# Fitting a minibinder to a TIM-barrel domain-containing protein

A strand phenylalanine, directly following another in the sequence, stands out at this site on the target, a TIM-barrel domain-containing protein. Around it lie hydrophobic strands and helices, along with loops that carry aspartates. The binder has 64 residues. Every structure here is computed, and each gain, loss or tie is likewise an estimate rather than a measurement.

Target sequence: MPYGDANAIVCEMAQTVLPQVKHVPVLAGVCGTDPFREMSLFLPKLKELGFIGVQNFPTVGLIDGNFRQNLEETGMSYSLEVEMIRIAHELDLLTSPYVFSVEDGIKMTEAGADIIVVHLGLTTKGDIGAKTAVSLDDAVKLTQEVRDACVKIREDIIVLVHGGPVSDVEDVKYVMARTRGISGFFGASSLERIPVETALEEAARGFKEIPLN

Starting binder: SFWKLSSKDQKEFIKKKIIEFKEESKNDDDDDDGLPVVIILKIPYPRVIMLIDKNGKLRDLLGD

Here is the predicted structure of the unmutated complex.
Amino acid sequence: MPYGDANAIVCEMAQTVLPQVKHVPVLAGVCGTDPFREMSLFLPKLKELGFIGVQNFPTVGLIDGNFRQNLEETGMSYSLEVEMIRIAHELDLLTSPYVFSVEDGIKMTEAGADIIVVHLGLTTKGDIGAKTAVSLDDAVKLTQEVRDACVKIREDIIVLVHGGPVSDVEDVKYVMARTRGISGFFGASSLERIPVETALEEAARGFKEIPLN
Amino acid sequence: SFWKLSSKDQKEFIKKKIIEFKEESKNDDDDDDGLPVVIILKIPYPRVIMLIDKNGKLRDLLGD
């Protein structure tokens, strides 16, 4: 059961997460390709639940090759995720989409995205132990090209990088050192070895200090 | 406070804080140090925004 109903899960988790996390803003991961929900009806519900913004997760952008092409041709496309972001923008939700190409970045910026997260998952395809300077240089090039294209559309756009298959802090440092105009990085499970552990411990401590019942 | 702001003002507040954090972390003579860290933590599907400095210390995004 790879995803389950991701949009039901995020609503269910709002009941437990949002009351406990009062010190930081919380965004919802939203499956924009959901065939069972109209985004113009669903996103206001998320806003009412207390989410201040959204990101397109799960995303078809992580899928490559013939399977991706089949999804695009059958209507489960990245364009639906762009439309979800456009609707969220019209609702004054903070929008932080994943993008996987210059074209995705342009489309999301035109849709009103506040934060562009360049996802490197498709640009570093070697095994973790087999990464090379060539694949990291491709990641640098993509990150810079996306940022430069997006800032031409809206000068105040915020651009973050997300390492996807990046396994350590040195990969992140490599990309950040070779780009300009990037505001930071999106930290997920791939960056658990960076001082992020301290931030996770502080967040976890906050949860333990709040009565859960 | 942040939670009393309209949704539009909330998102503009967050955007401004991210930009200010980046500028605060900048060094005119040294571009590679102290990169501002905007972390969106994944808790299966909710995401949490944090500002974390180069030393791993959590910075107060909401102005406390």

At the start, binder Ile40 rests on that phenylalanine, target Phe186. The binder's first helix faces target Asp92, Leu94 and Asp114, while its second strand pairs with the backbone of target Leu27. Each variant is built on the incumbent, the best design so far, and compared with it. Mutated residues always belong to the binder.

## 1. Lys11 and Ile18

The first variant has glutamate in place of Lys11 and histidine in place of Ile18. Lys11 hydrogen-bonds to target His89 and the Leu93 backbone and forms a salt bridge with Asp114; Ile18 touches target Ile158.

The predicted loss is large, and the starting design stays. The variant cannot be placed reliably on the target. Glutamate may be repelled by the aspartates, and histidine may suit a hydrophobic partner poorly.

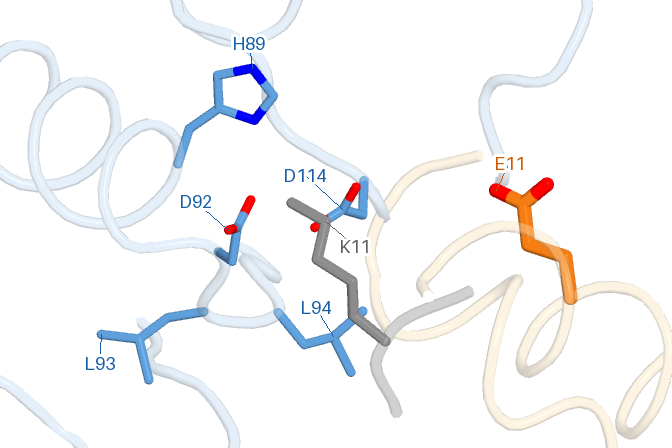
Binder Lys11 (gray) and its glutamate replacement (orange), with the variant overlaid on the earlier pose near target His89, Asp92 and Asp114 (blue). In every panel, a dashed line is a polar contact in that particular model; the text counts only contacts that most of the models share.

## 2. Ile43 and Pro46

Phenylalanine goes in place of Ile43, which grazes target Met13, and alanine in place of Pro46, which lies against target Met13 and Val17.

A predicted gain makes this the incumbent, with both mutations carried forward. The pose shifts: Phe43 brushes target Ala203, Ala46 keeps Met13, and binder Arg47 reaches target Phe186. Removing proline may free the strand to settle, though neither mutation is tested alone.

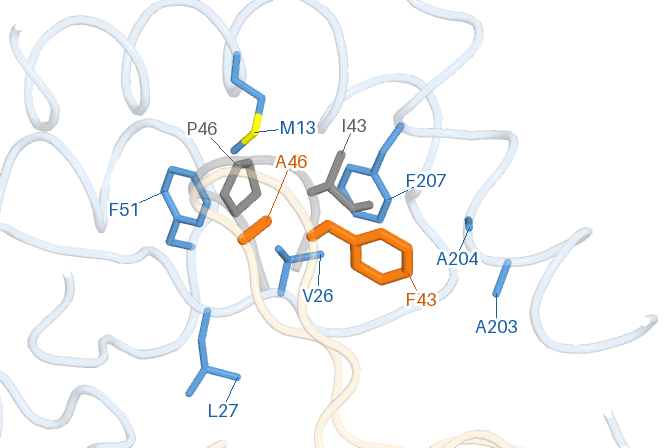
Alanine in place of Pro46 and phenylalanine in place of Ile43, with target Met13, Leu27 and Ala203.

## 3. Lys8 and Asp60

This variant carries arginine in place of Lys8, a neighbor of target Asp92, and glutamate in place of Asp60, which skims target His23 and Val24.

The prediction is essentially unchanged, so the incumbent holds. Arg8 forms a salt bridge with Asp92, while Glu60 finds no lasting partner. The new ion pair may be too exposed to water to matter.

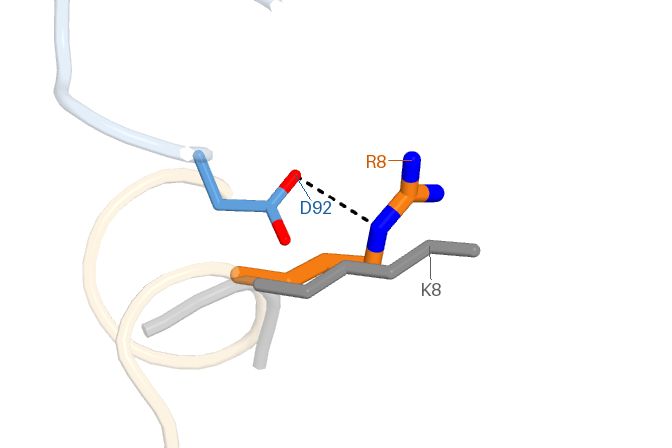
Arginine in place of Lys8, with target Asp92.

## 4. Lys42 and Tyr45

Glutamine comes in place of Lys42, which leans on target Phe186, and serine in place of Tyr45. The tyrosine covers target Ala6, Ile9, Val10 and Phe57 and shares a backbone hydrogen bond with Gly29.

The result is a predicted tie, and neither mutation stays. Gln42 retains Phe186 and hydrogen-bonds to target Tyr98. Ser45 keeps only Val10 and the backbone bond, suggesting that the ring is dispensable or that glutamine compensates.

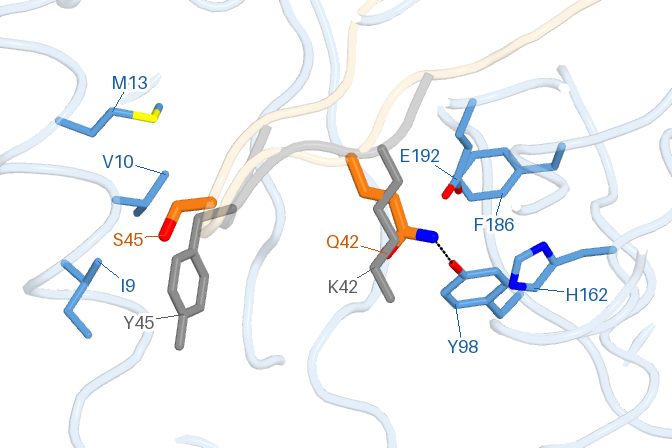
Serine in place of Tyr45 and glutamine in place of Lys42, with target Val10, Tyr98 and Phe186.

## 5. Phe2 and Lys42

Here glutamine stands in place of Phe2, which touches target Pro25, and glutamate in place of Lys42, the neighbor of target Phe186.

The variant is dropped with a predicted loss. Neither new residue holds a contact, and binder Trp3 leaves target Lys22, His23 and Val24. Since glutamine is tolerated at 42, the negative charge or the loosened N-terminus may be responsible.

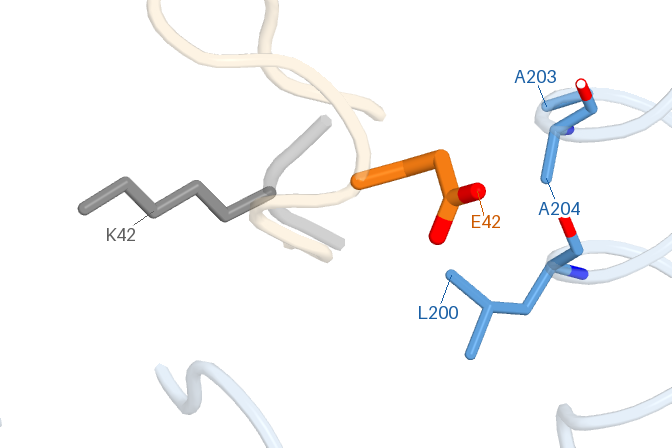
Glutamate in place of Lys42, with the old binder overlaid on the new pose near target Leu200, Ala203 and Ala204.

## 6. Phe43 and Tyr45

The mutations are histidine in place of Phe43, lightly touching target Ala203, and leucine in place of Tyr45, on the patch around target Val10 and Phe57.

Neither gain nor loss is predicted, and the incumbent remains. His43 meets target Met13, while Leu45 preserves the tyrosine's contacts. An aliphatic side chain apparently serves this hydrophobic patch too.

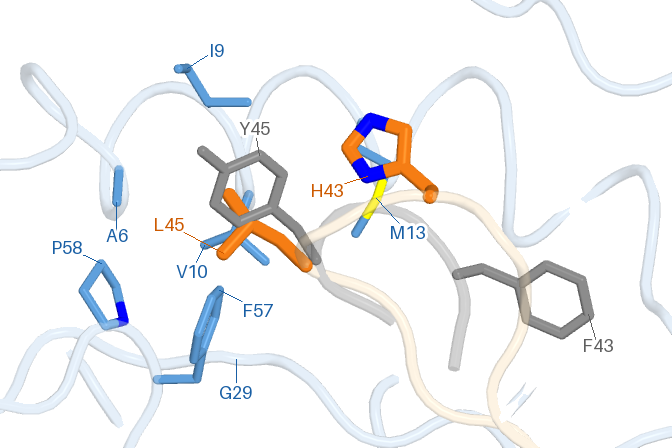
Leucine in place of Tyr45 and histidine in place of Phe43, with target Val10, Met13 and Phe57.

## 7. Lys8 and Asp32

Leucine goes in place of Lys8, beside target Asp92, and glycine in place of Asp32, a loop residue without a stable partner.

The two designs are predicted to be level, so nothing is kept. Leu8 still touches Asp92, and Gly32 stays free. Charge at position 8 seems to count for little.

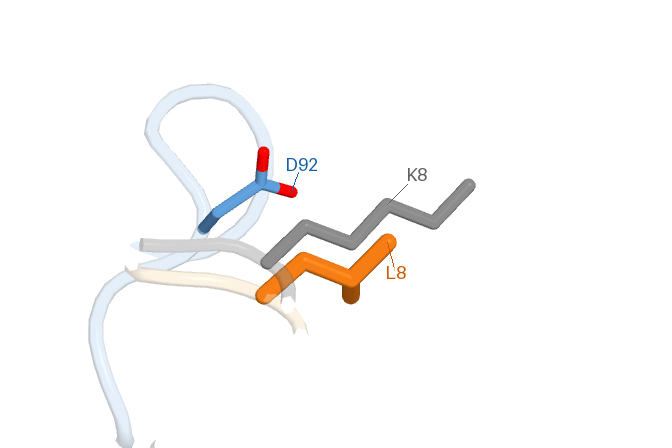
Leucine in place of Lys8, with target Asp92.

## 8. Ile40 and Arg47

Alanine appears in place of both Ile40 and Arg47. Ile40 contacts target Leu160 and Phe186, with backbone bonds to Phe185 and Gly187. Arg47 pairs with the target's Leu27 backbone, touches Phe57 and Phe186, and hydrogen-bonds to Gln55.

No clear change is predicted, and the incumbent stands. Ala40 only grazes target Phe186 and Ala188; Ala47 keeps Phe186 and the backbone bond. The contacts do not explain why shedding so much costs so little.

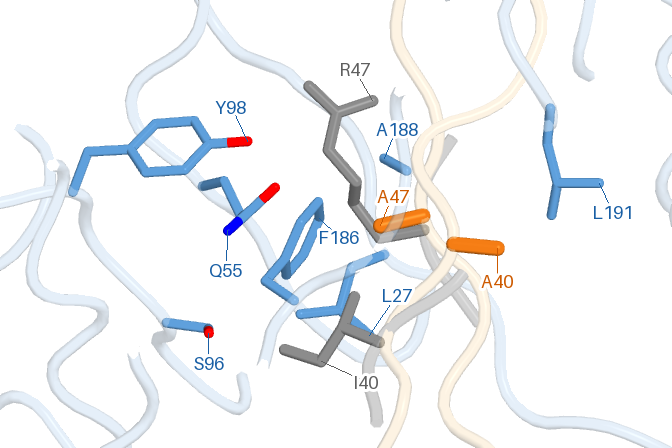
Alanine in place of Arg47 and Ile40, with target Leu27, Gln55 and Phe186.

## 9. Lys11 and Lys22

This variant puts leucine in place of Lys11, the partner of target His89 and Asp114, and arginine in place of Lys22, which hydrogen-bonds to target Ser183.

It is a predicted draw, and both lysines stay. Leu11 gives up the polar bonds but still touches target Asp92 and Leu94, while Arg22 bonds to the target's Ile182 backbone. Position 11 thus seems to tolerate losing its charge, whatever reversing it may cost.

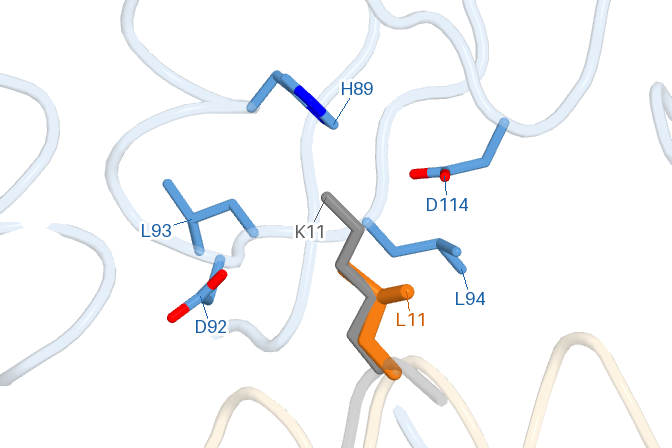
Leucine in place of Lys11, with target His89, Asp92, Leu94 and Asp114.

## 10. Ala46 and Leu62

Asparagine comes in place of Ala46, next to target Met13, and alanine in place of Leu62, which rests on target Pro25.

A predicted loss leaves the incumbent in place. Asn46 contacts target Phe51 instead, and Ala62 just reaches target His23. An amide in hydrophobic surroundings could be costly, as could uncovering Pro25.

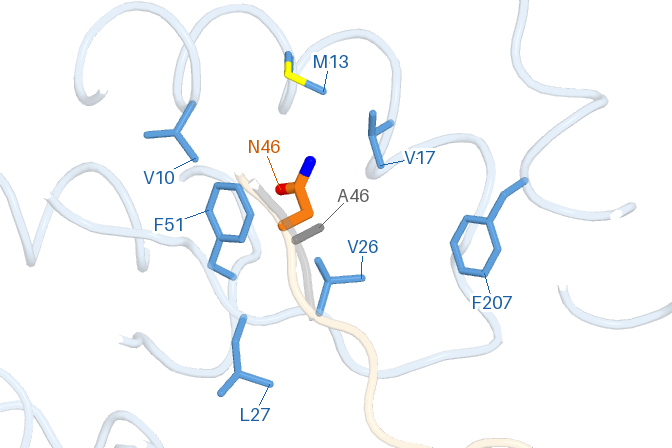
Asparagine in place of Ala46, with target Met13, Val17 and Phe51.

## 11. Lys15 and Gly34

Arginine goes in place of Lys15, which touches target Leu94 and forms salt bridges with Asp114 and Asp156. Asparagine goes in place of Gly34, which has no regular partner.

The pair brings a predicted gain, and both mutations enter the new incumbent. In a shifted pose, Arg15 keeps the salt bridges, though it nears the like-charged target Arg154. Asn34 hydrogen-bonds to the backbone of target Met176 and Thr179, and binder Pro36 settles against target Met176 and Phe185. Anchoring the loop plausibly helps, but its share cannot be separated from arginine's.

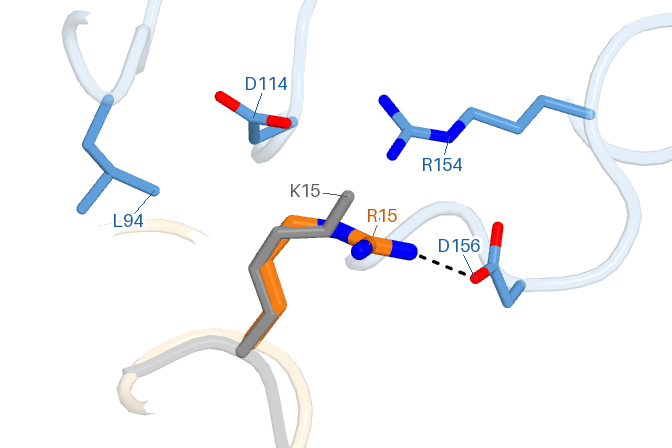
Arginine in place of Lys15, with target Asp114, Arg154 and Asp156.

## 12. Lys26 and Leu61

The variant has glutamate in place of Lys26, which makes no persistent contact, and phenylalanine in place of Leu61, at the edge of target Pro25.

The prediction is a loss, so both are discarded. Glu26 stays free and Phe61 presses on Pro25. The pose moves, with binder Phe2 leaving Pro25 and binder Trp3 leaving target His23 and Val24. The new ring may crowd them out.

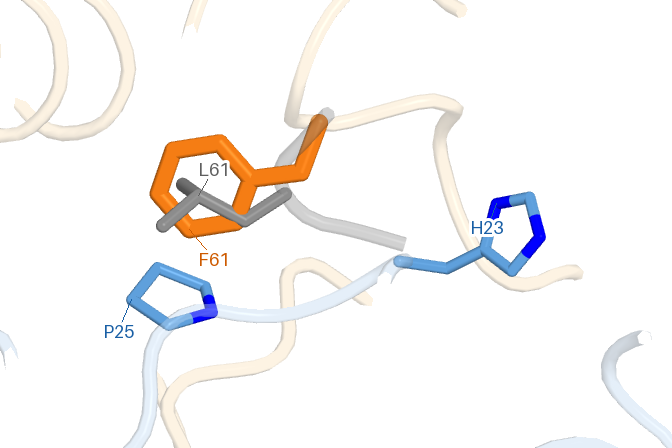
Phenylalanine in place of Leu61, with target His23 and Pro25.

## 13. Tyr45 and Arg47

Alanine stands in place of Tyr45, which now also touches target Met13, and proline in place of Arg47, the partner of target Leu27, Gln55, Phe57 and Phe186.

This variant shows a predicted loss and is set aside. Ala45 retains target Val10 and Met13, and both backbone bonds survive, but neither position reaches Phe57 and the Gln55 bond disappears. Small residues were tolerated at each position in separate earlier variants, so trimming both together, or proline's rigidity, may be the problem.

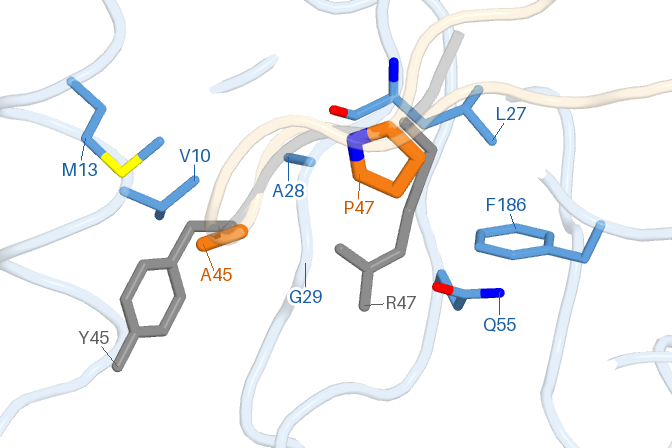
Alanine in place of Tyr45 and proline in place of Arg47, with target Val10, Leu27 and Gln55.

## 14. Lys26 and Arg47

Glutamate is again tried in place of the unpartnered Lys26, with methionine in place of Arg47, which hydrogen-bonds to target Gln55.

The incumbent survives, as a loss is predicted. Glu26 touches nothing steadily, and Met47 meets Gln55 without a hydrogen bond. The pose shifts, and binder Asn34 loses target Thr179. Alanine was tolerated at 47 in the earlier pose, so Glu26, shared with variant 12, is also a suspect.

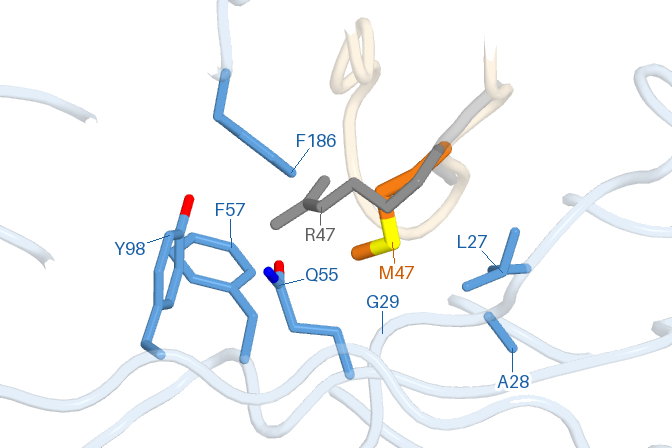
Methionine in place of Arg47, with target Leu27, Gln55 and Phe186.

## 15. Arg15 and Leu58

Alanine goes in place of Arg15, which bridges target Asp114 and Asp156, and in place of Leu58, which lies against target Leu191 and Ile194.

Together they give a predicted loss and are not kept. Ala15 merely brushes target Ile158, and Ala58 loses contact. Binder Lys11 regains its salt bridge to Asp114, apparently too little to offset the missing charge and hydrophobic cover.

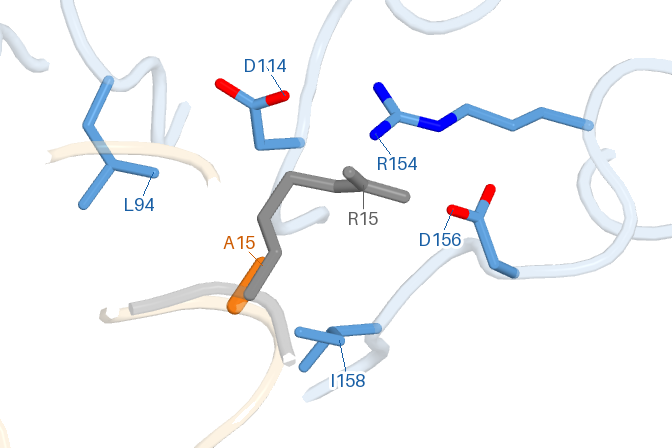
Alanine in place of Arg15, with target Asp114, Asp156 and Ile158.

## 16. Lys8 and Val38

The mutations are valine in place of Lys8, beside target Asp92, and proline in place of Val38, whose backbone hydrogen-bonds to target Ser183 and Phe185.

A large predicted loss rules this variant out. Val8 keeps Asp92, while Pro38 touches target Leu160 and Ser183 but forms neither backbone bond. Proline has no amide hydrogen to donate and position 8 has been tolerant, so broken strand pairing is the likelier cause.

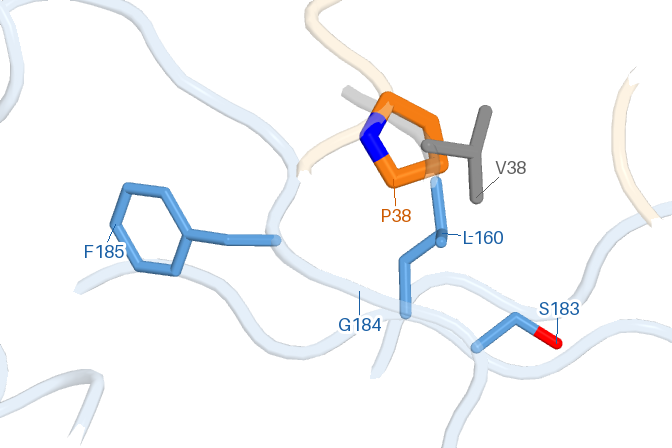
Proline in place of Val38, with target Leu160, Ser183 and Phe185.

## 17. Phe43 and Ile49

Tyrosine comes in place of Phe43, which now lies along target Glu197, Leu200 and Glu201, and leucine in place of Ile49, which touches target Leu27.

These modest changes produce a predicted loss, and the incumbent is retained. Tyr43 keeps only Glu201. Leu49 trades Leu27 for target Pro25, gaining a backbone bond there. Lost packing on the two leucines may explain it, although histidine was tolerated at 43 in the earlier pose.

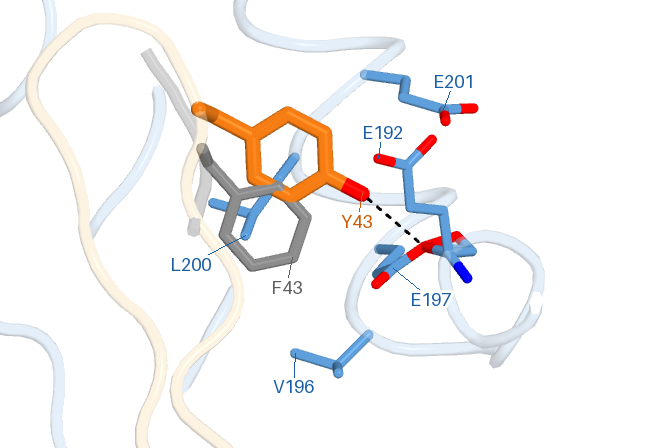
Tyrosine in place of Phe43, with target Glu197, Leu200 and Glu201.

## What the target wants

The best design is variant 11, with a confidently modelled interface and a large predicted gain over the start. It carries arginine in place of Lys15, asparagine in place of Gly34, phenylalanine in place of Ile43 and alanine in place of Pro46.

Final binder: SFWKLSSKDQKEFIRKKIIEFKEESKNDDDDDDNLPVVIILKFPYARVIMLIDKNGKLRDLLGD

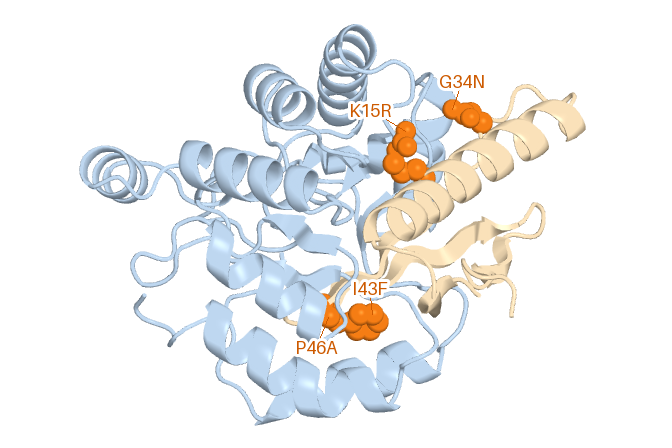
The final complex, with the target pale blue, the binder pale orange and the mutated side chains as orange spheres.

The predictions favor a binder that pairs backbones with the target in two places: binder residues 37, 38 and 40 along target Ser183 to Gly187, and residues 45 and 47 with target Gly29 and Leu27. They also favor a positive side chain at binder position 15 for target Asp114 and Asp156, and asparagine at 34 for the backbone of target Met176 and Thr179.

Among the binder's hydrophobic residues, the predictions support Phe43 on the target's Leu200 helix, a small Ala46, Ile49 on target Leu27, Leu58 on target Leu191 and Ile194, and Phe2, Trp3 and Leu62 around target Pro25. Binder position 8 is permissive, and 45 accepts leucine or serine.

They argue against proline at binder position 38 and perhaps 47, glutamate at 11, 26 or 42, asparagine at 46 and added bulk at 61. Because every mutation is tested with a partner, each of these preferences remains an inference.